Client: A glutamate at the very tip of the target chain marks one edge of this site. The target is a bacterial tautomerase cis-CaaD-like domain-containing protein, and my starting design is a 66-residue minibinder.

Target: MPYAEISMTKNFITDEQKSALSKKLTKILIESEGLKDNPISRSIALLDFKEFDSLYVGGEKSNQDKVVVKIYGFANAFNEVIKKKLFLEITNAFIAVCDKTRLQNGRNIWCMIIPLGEFDFGVGGIPVTLELTRQLVSSHTE

Starting design: GDVDEEIREQAAAVIVLLGNYLYYEIEKLRRDGGDGDSPEAIRRVVRRAVRIFRRFLRRLLKRARQ

A model of the two together, with the target as the first chain:
Amino acid sequence: MPYAEISMTKNFITDEQKSALSKKLTKILIESEGLKDNPISRSIALLDFKEFDSLYVGGEKSNQDKVVVKIYGFANAFNEVIKKKLFLEITNAFIAVCDKTRLQNGRNIWCMIIPLGEFDFGVGGIPVTLELTRQLVSSHTE
Amino acid sequence: GDVDEEIREQAAAVIVLLGNYLYYEIEKLRRDGGDGDSPEAIRRVVRRAVRIFRRFLRRLLKRARQ
Repeated sequence: MPYAEISMTKNFITDEQKSALSKKLTKILIESEGLKDNPISRSIALLDFKEFDSLYVGGEKSNQDKVVVKIYGFANAFNEVIKKKLFLEITNAFIAVCDKTRLQNGRNIWCMIIPLGEFDFGVGGIPVTLELTRQLVSSHTE
Repeated sequence: GDVDEEIREQAAAVIVLLGNYLYYEIEKLRRDGGDGDSPEAIRRVVRRAVRIFRRFLRRLLKRARQ
């Protein structure tokens, strides 16, 4: 864990940009939960890139460029300082990779954190906690 | 005992996470070329997973005794 759903305007990024963005975001998300960035943590960090079917703004159908990042992560990994850093780093990753003129200098990038409690995440039918995840990641060796 | 059950539950959770690690590493072998997912390359990944599991268990058991 982490897991992020990234919804965006159709054709907002190329496949090459998506690949570059995925690598930056994966590192940011892993480290935001206090995990070392290594093959174990990467193997359990998921990103899903989606496109809006239809976007409405203020009750009207819209052609505005938007990005919405939903971050699913362990609630006990985050405090206010970590959340502020996470929002900034995600926004800066988009600015670094994407066409800045379509990003409104980052203003059209929305990020939200969906907190998971201690038993809200399961893998293969088994509950997995932040503490167990951190211990396993720290056990990586070549 | 309750401690033994917690250890078994944590070991089971680690095993499913290491399953994800194995598939990730094998997919990486297929992308990176060379021998690809040859039996030898897969055995290296499996041996690494076993080392990781042993290291995790040693740390888990040490903490449980403290």

How do they meet?

Consultant: All structures and binding outcomes here are computed rather than measured. The binder's first helix lies against target Val123, Val128, Leu132 and Leu136, and reaches the target helix around Pro39 and Ser43. Its second helix follows the target from Leu132 to that terminal glutamate, Glu142.

Client: In the first trial, does Ser38Ile + Leu57Met leave affinity intact?

Consultant: Predicted affinity actually increases. Both positions are in the binder's second helix, and neither has a lasting target contact before or after, so the contacts don't explain the gain. Both changes enter the working design, the baseline for comparison.

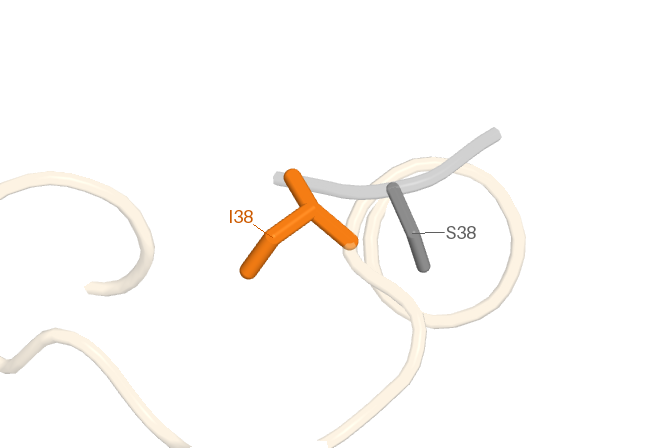
Ser38Ile, with the old side chain gray and the new one orange; target residues, blue when shown, are too distant to appear. Only one of the repeated predictions is pictured each time, with dashes for its possible hydrogen bonds; only those that persist from model to model count as bonds in the text.

Client: Good or bad for binding: Glu25Tyr + Arg59Val?

Consultant: Very bad, by prediction. In the first helix, Tyr25 gains packing and a backbone hydrogen bond with target Pro39, which Glu25 only grazes. In the second, Val59 loses the arginine's hydrogen bonds to target Ser138 and Ser139. A short, nonpolar side chain cannot replace those bonds, and their loss may outweigh the new contact.

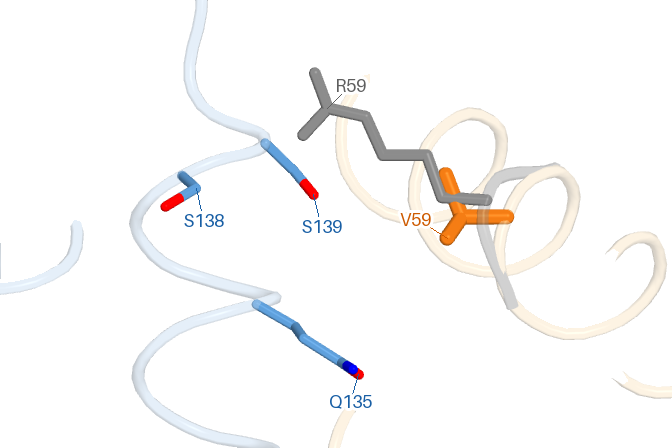
Arg59Val beside target Gln135, Ser138 and Ser139.

Client: Is my colleague right that Leu17Val + Arg48Pro binds more poorly than the working design?

Consultant: Yes, modelled binding is far weaker. In the first helix, the shorter Val17 keeps target Val128 and Leu136 but no longer reaches Val123. Pro48 gives up the arginine's packing against target Thr141 and Glu142 and its salt bridge to Glu142. Proline may also distort the binder's second helix.

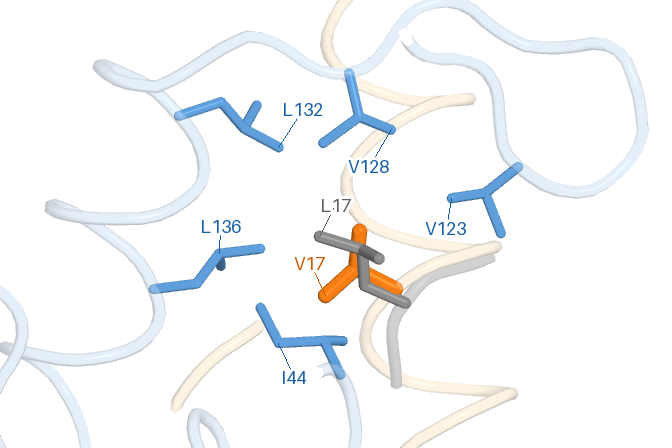
Leu17Val among target Ile44, Val123, Val128, Leu132 and Leu136.

Client: What's the likely effect of Arg48Ser + Arg63Thr?

Consultant: A predicted loss in binding. These second-helix arginines hold target Glu142 by a salt bridge and Gln135 by a hydrogen bond, respectively, and neither replacement stays in contact. Binder Arg51, Arg55 and Arg59 also lose hydrogen bonds to the target backbone, suggesting that the whole polar edge loosens.

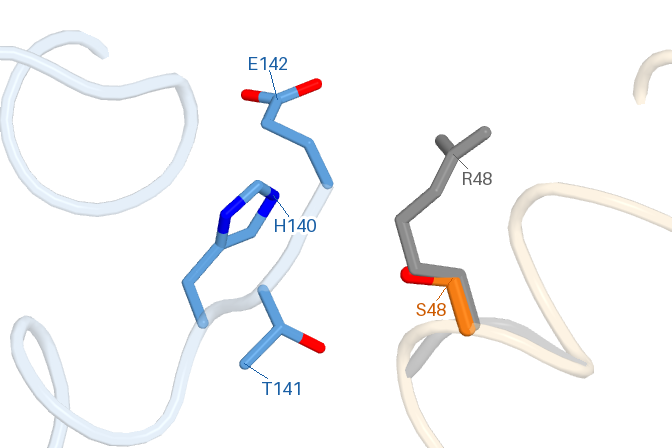
Arg48Ser beside target His140, Thr141 and Glu142.

Client: Does Glu40Ala + Lys62Ala bind more tightly than the working design?

Consultant: No, about as tightly in the predictions. Neither second-helix position engages the target, whether charged or alanine, although binder Asn20 loses a hydrogen bond to target Ser43. The pair is not carried forward.

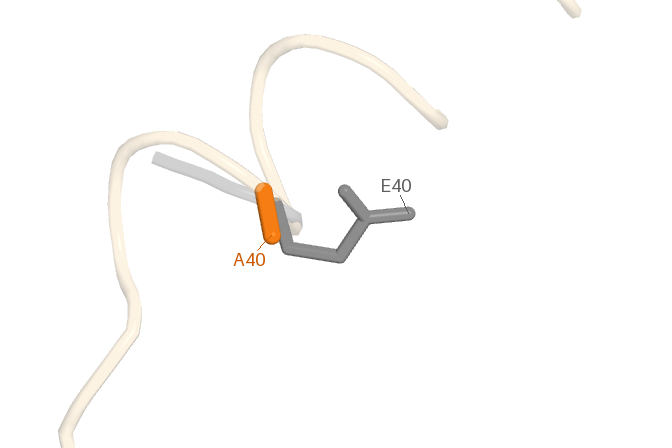
Glu40Ala, with no target residue near enough to draw.

Client: Does Tyr24His + Phe56Leu preserve affinity?

Consultant: No, predicted affinity drops sharply. In the first helix, His24 keeps target Ser43 but loses Arg42. In the second, Leu56 keeps target Gln135 and Leu136 but loses Leu132. Both smaller side chains seem to cover less of the surface, though their effects can't be separated.

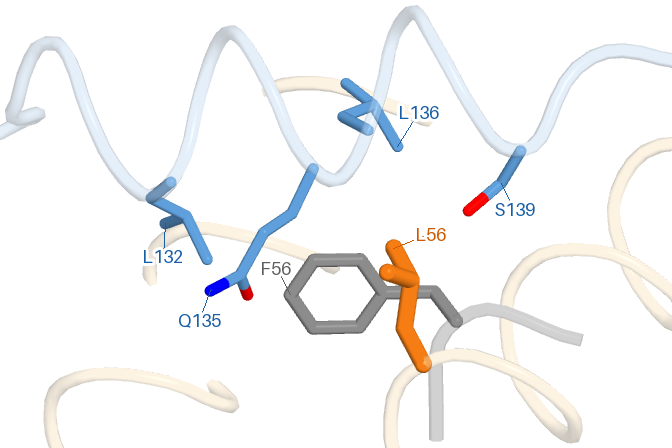
Phe56Leu against target Leu132, Gln135, Leu136 and Ser139.

Client: Is Asn20Gln + Tyr24Ser good or bad for binding?

Consultant: Bad, as modelled. In the first helix, Gln20 retains the hydrogen bond to the backbone of target Ser43 and adds packing against Ser43 and Ile44. One turn along, Ser24 loses the tyrosine's contact with target Arg42. The longer amide may not make up for the missing ring.

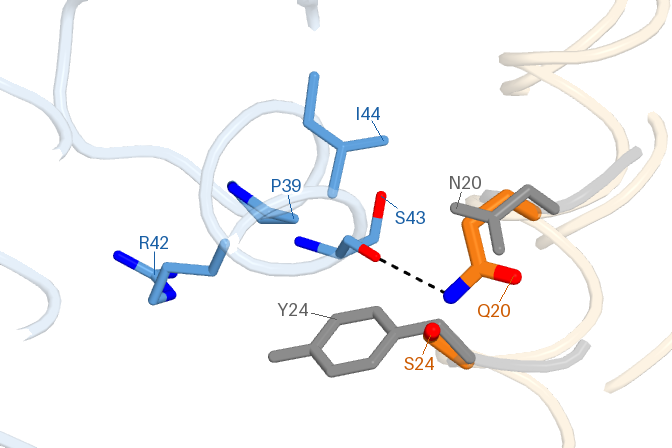
Asn20Gln + Tyr24Ser beside target Pro39, Arg42, Ser43 and Ile44.

Client: My colleague expects weaker binding from Arg51Tyr + Phe56Leu. Do you agree?

Consultant: Yes, it is predicted to be much weaker. Second-helix Arg51 hydrogen-bonds to the backbone of target Glu142, whereas tyrosine merely brushes Thr141. Binder Leu56 now holds only target Leu136, and binder Gln10 and Ala13 also lose target Leu132. Both the polar edge and the hydrophobic packing appear to suffer.

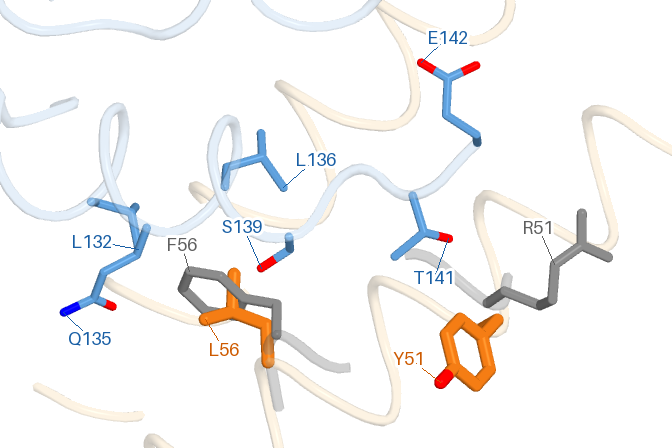
Arg51Tyr + Phe56Leu with target Leu132, Gln135, Leu136, Ser139, Thr141 and Glu142.

Client: What should I expect from Arg51Ala + Arg63Lys?

Consultant: A loss in computed binding. Binder Lys63 trades the arginine's hydrogen bond and packing with target Gln135 for a salt bridge to Glu131. Binder Ala51 loses target Glu142, and so does the unchanged Arg48. The new salt bridge apparently fails to compensate for releasing the target's tail.

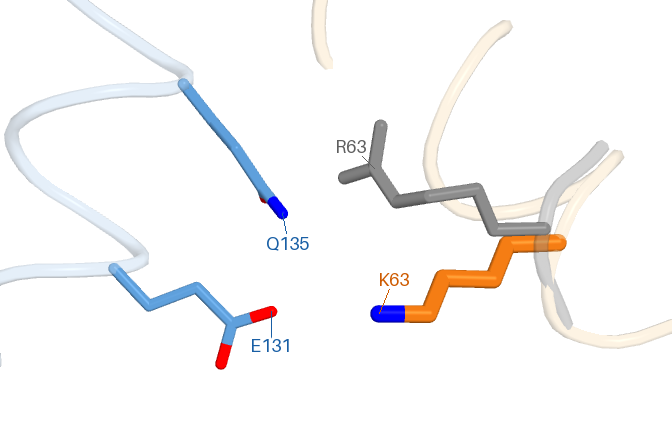
Arg63Lys beside target Glu131 and Gln135.

Client: Does Val14Trp + Ile52Ser bind more tightly than the working design?

Consultant: No, far less tightly, by prediction. In the first helix, Trp14 contacts target Gln135, Leu136 and Ser139 instead of Leu132. In the second, Ser52 swaps the isoleucine's packing against target Ile40, Ser139 and His140 for a hydrogen bond to Ser139. The pair plausibly crowds one spot while hollowing out another.

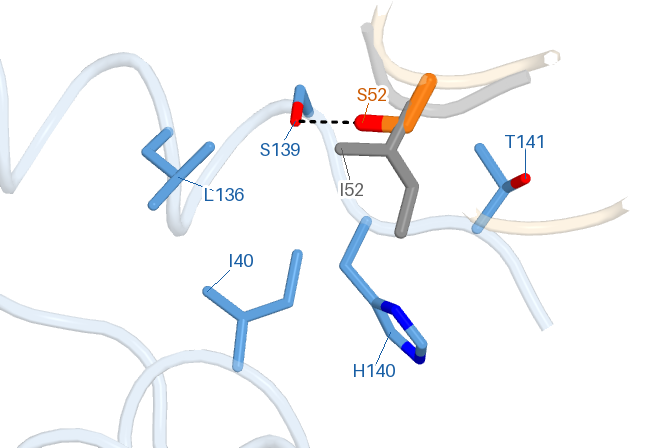
Ile52Ser among target Ile40, Leu136, Ser139, His140 and Thr141.

Client: Does Val14Ala + Gly19Phe leave affinity intact?

Consultant: Predicted affinity actually rises. Binder Ala14 only skims target Leu132 and Leu136, where valine rests against Leu132, and position 19 has no persistent contact either way. The contacts don't explain the gain. Both replacements suit a helix better than the originals, so they may steady the first helix. Both join the working design.

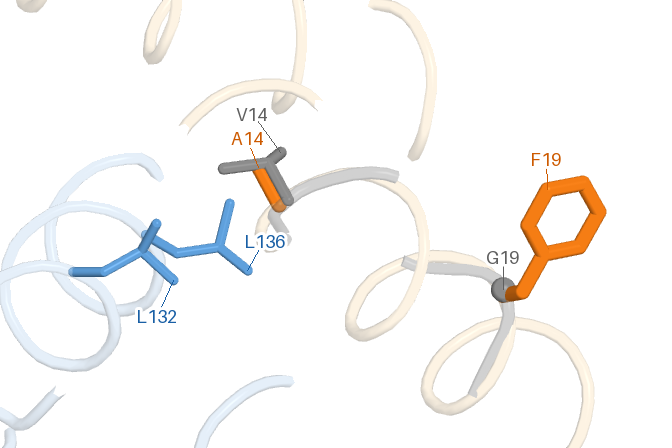
Val14Ala + Gly19Phe with target Leu132 and Leu136.

Client: Good or bad for binding: Gly1Ser + Ala41Gly?

Consultant: Neither, according to the predictions. Position 1 is in the binder's opening loop and position 41 in its second helix, and neither holds the target before or after. The working design stays as it is.

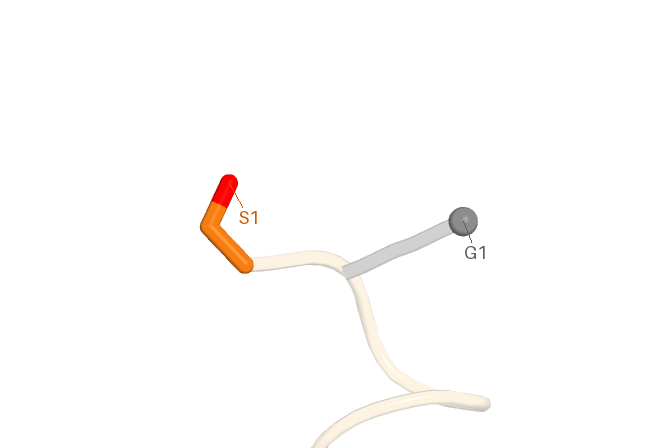
Gly1Ser, with the old binder laid onto the new pose and no target residue close enough to draw.

Client: Is it true, as my colleague thinks, that Glu9Arg + Pro39Ser weakens binding?

Consultant: No, predicted binding is comparable. First-helix Arg9 just brushes target Ile126, where glutamate makes no lasting contact, and binder position 39, in the second helix, stays off the interface. Both seem too peripheral to matter much, and neither change is kept.

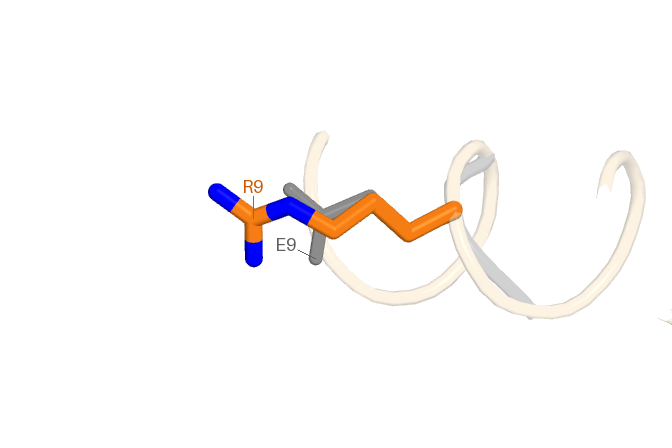
Glu9Arg, with no target residue within drawing distance.

Client: What's the likely effect of Val16Leu + Phe56Ile?

Consultant: A large predicted loss. First-helix Leu16 keeps target Val123 and Ile126 and adds Gly124. However, Ile56 loses target Leu132, as do binder Gln10 and Ala13, and binder Lys28 comes near the like-charged target Arg42. Uncovering Leu132 is a plausible cause, perhaps with some repulsion.

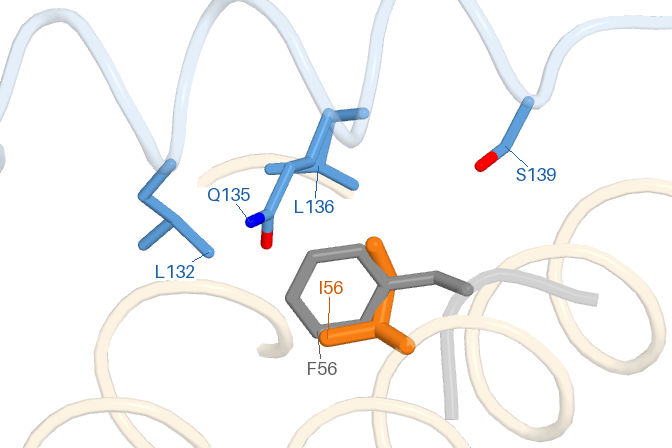
Phe56Ile against target Leu132, Gln135, Leu136 and Ser139.

Client: Does Tyr24Asn + Phe56Tyr bind more tightly than the working design?

Consultant: No, much less tightly, as computed. Binder Asn24 gains a hydrogen bond to the backbone of target Ser43 but gives up Pro39 and Arg42. Binder Tyr56 keeps target Gln135 and Leu136 yet loses Leu132. An aromatic ring alone therefore seems insufficient, perhaps because the hydroxyl suits this greasy patch poorly.

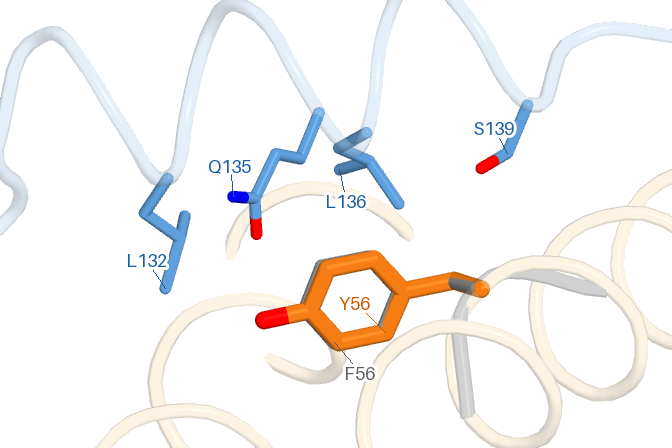
Phe56Tyr against target Leu132, Gln135, Leu136 and Ser139.

Client: Is affinity intact with Leu18Glu + Asn20Gly?

Consultant: No, predicted affinity falls steeply. The variant cannot be placed reliably on the target, so its contacts are unknown. In the working design, Leu18 rests on target Leu136 and Asn20 hydrogen-bonds to target Ser43. A charge against leucine is probably costly, while glycine removes the bonding side chain and may loosen the first helix.

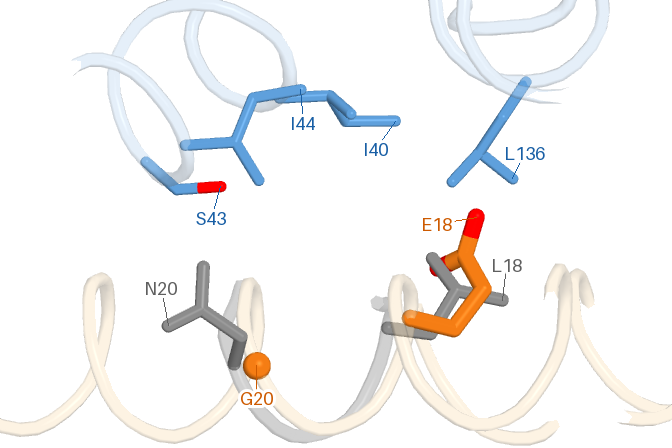
Leu18Glu + Asn20Gly with target Ile40, Ser43, Ile44 and Leu136.

Client: Good or bad for binding: Leu17Lys + Ile52Thr?

Consultant: Very bad in the predictions, with an arrangement too uncertain to read new contacts from. Binder Leu17 normally sits among target Val123, Val128 and Leu136, where lysine would presumably bury a charge. Binder Thr52 would offer less nonpolar surface to the isoleucine's partners, target Ile40, Ser139 and His140.

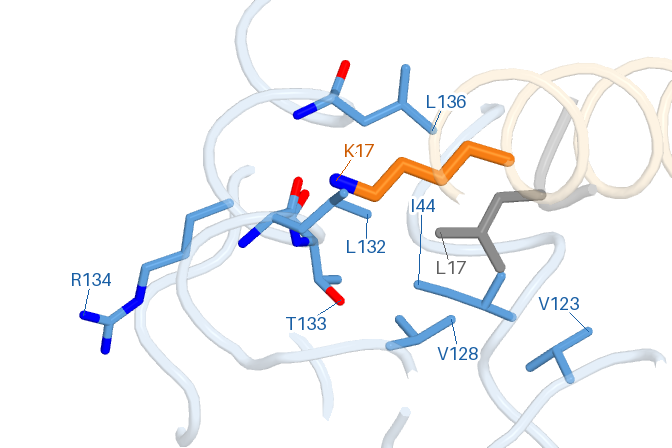
Leu17Lys laid onto the earlier design's pose, with target residues including Val123, Val128, Leu132 and Leu136.

Client: Which design is best overall?

Consultant: The one carrying Val14Ala + Gly19Phe + Ser38Ile + Leu57Met. It is predicted to bind far better than the start, with a confidently modelled interface.

Final design: GDVDEEIREQAAAAIVLLFNYLYYEIEKLRRDGGDGDIPEAIRRVVRRAVRIFRRFMRRLLKRARQ

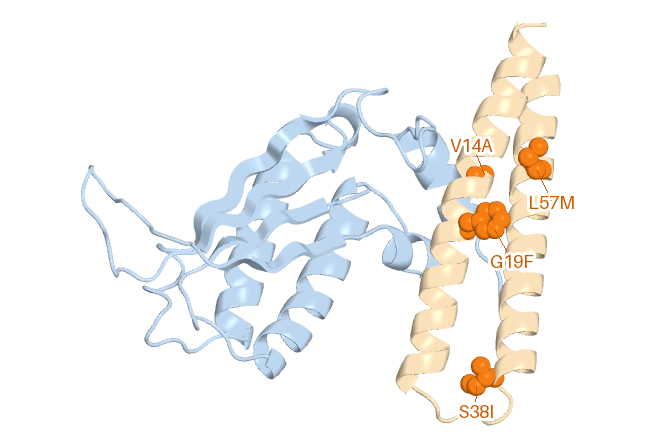
The final complex, with the target pale blue, the binder pale orange and side chains that differ from the start as orange spheres.

Client: So what does this target want from a binder?

Consultant: Every trial pairs its changes, so preferences at single positions are inferences. The predictions favor a hydrophobic center: binder Leu17 against target Val123, Val128 and Leu136, binder Leu18 against Leu136, and binder Ile52 against target Ile40 and His140. Binder Phe56 reaches target Leu132, which leucine, isoleucine and tyrosine all fail to do.

Beside that center, they favor binder Tyr24 spanning target Pro39, Arg42 and Ser43, with Asn20 hydrogen-bonding nearby. Binder Tyr21 lies there too, though no trial changes it. They also favor long arginines at binder positions 48, 51, 59 and 63, which, with the untested Arg55, bond along the target from Gln135 to Glu142.

The predicted gains preserve all of this, with a small residue at binder position 14 and the other changes off the interface. The predictions disfavor shortening the arginines, shrinking Tyr24, replacing Phe56, or putting charged or polar side chains into the hydrophobic center.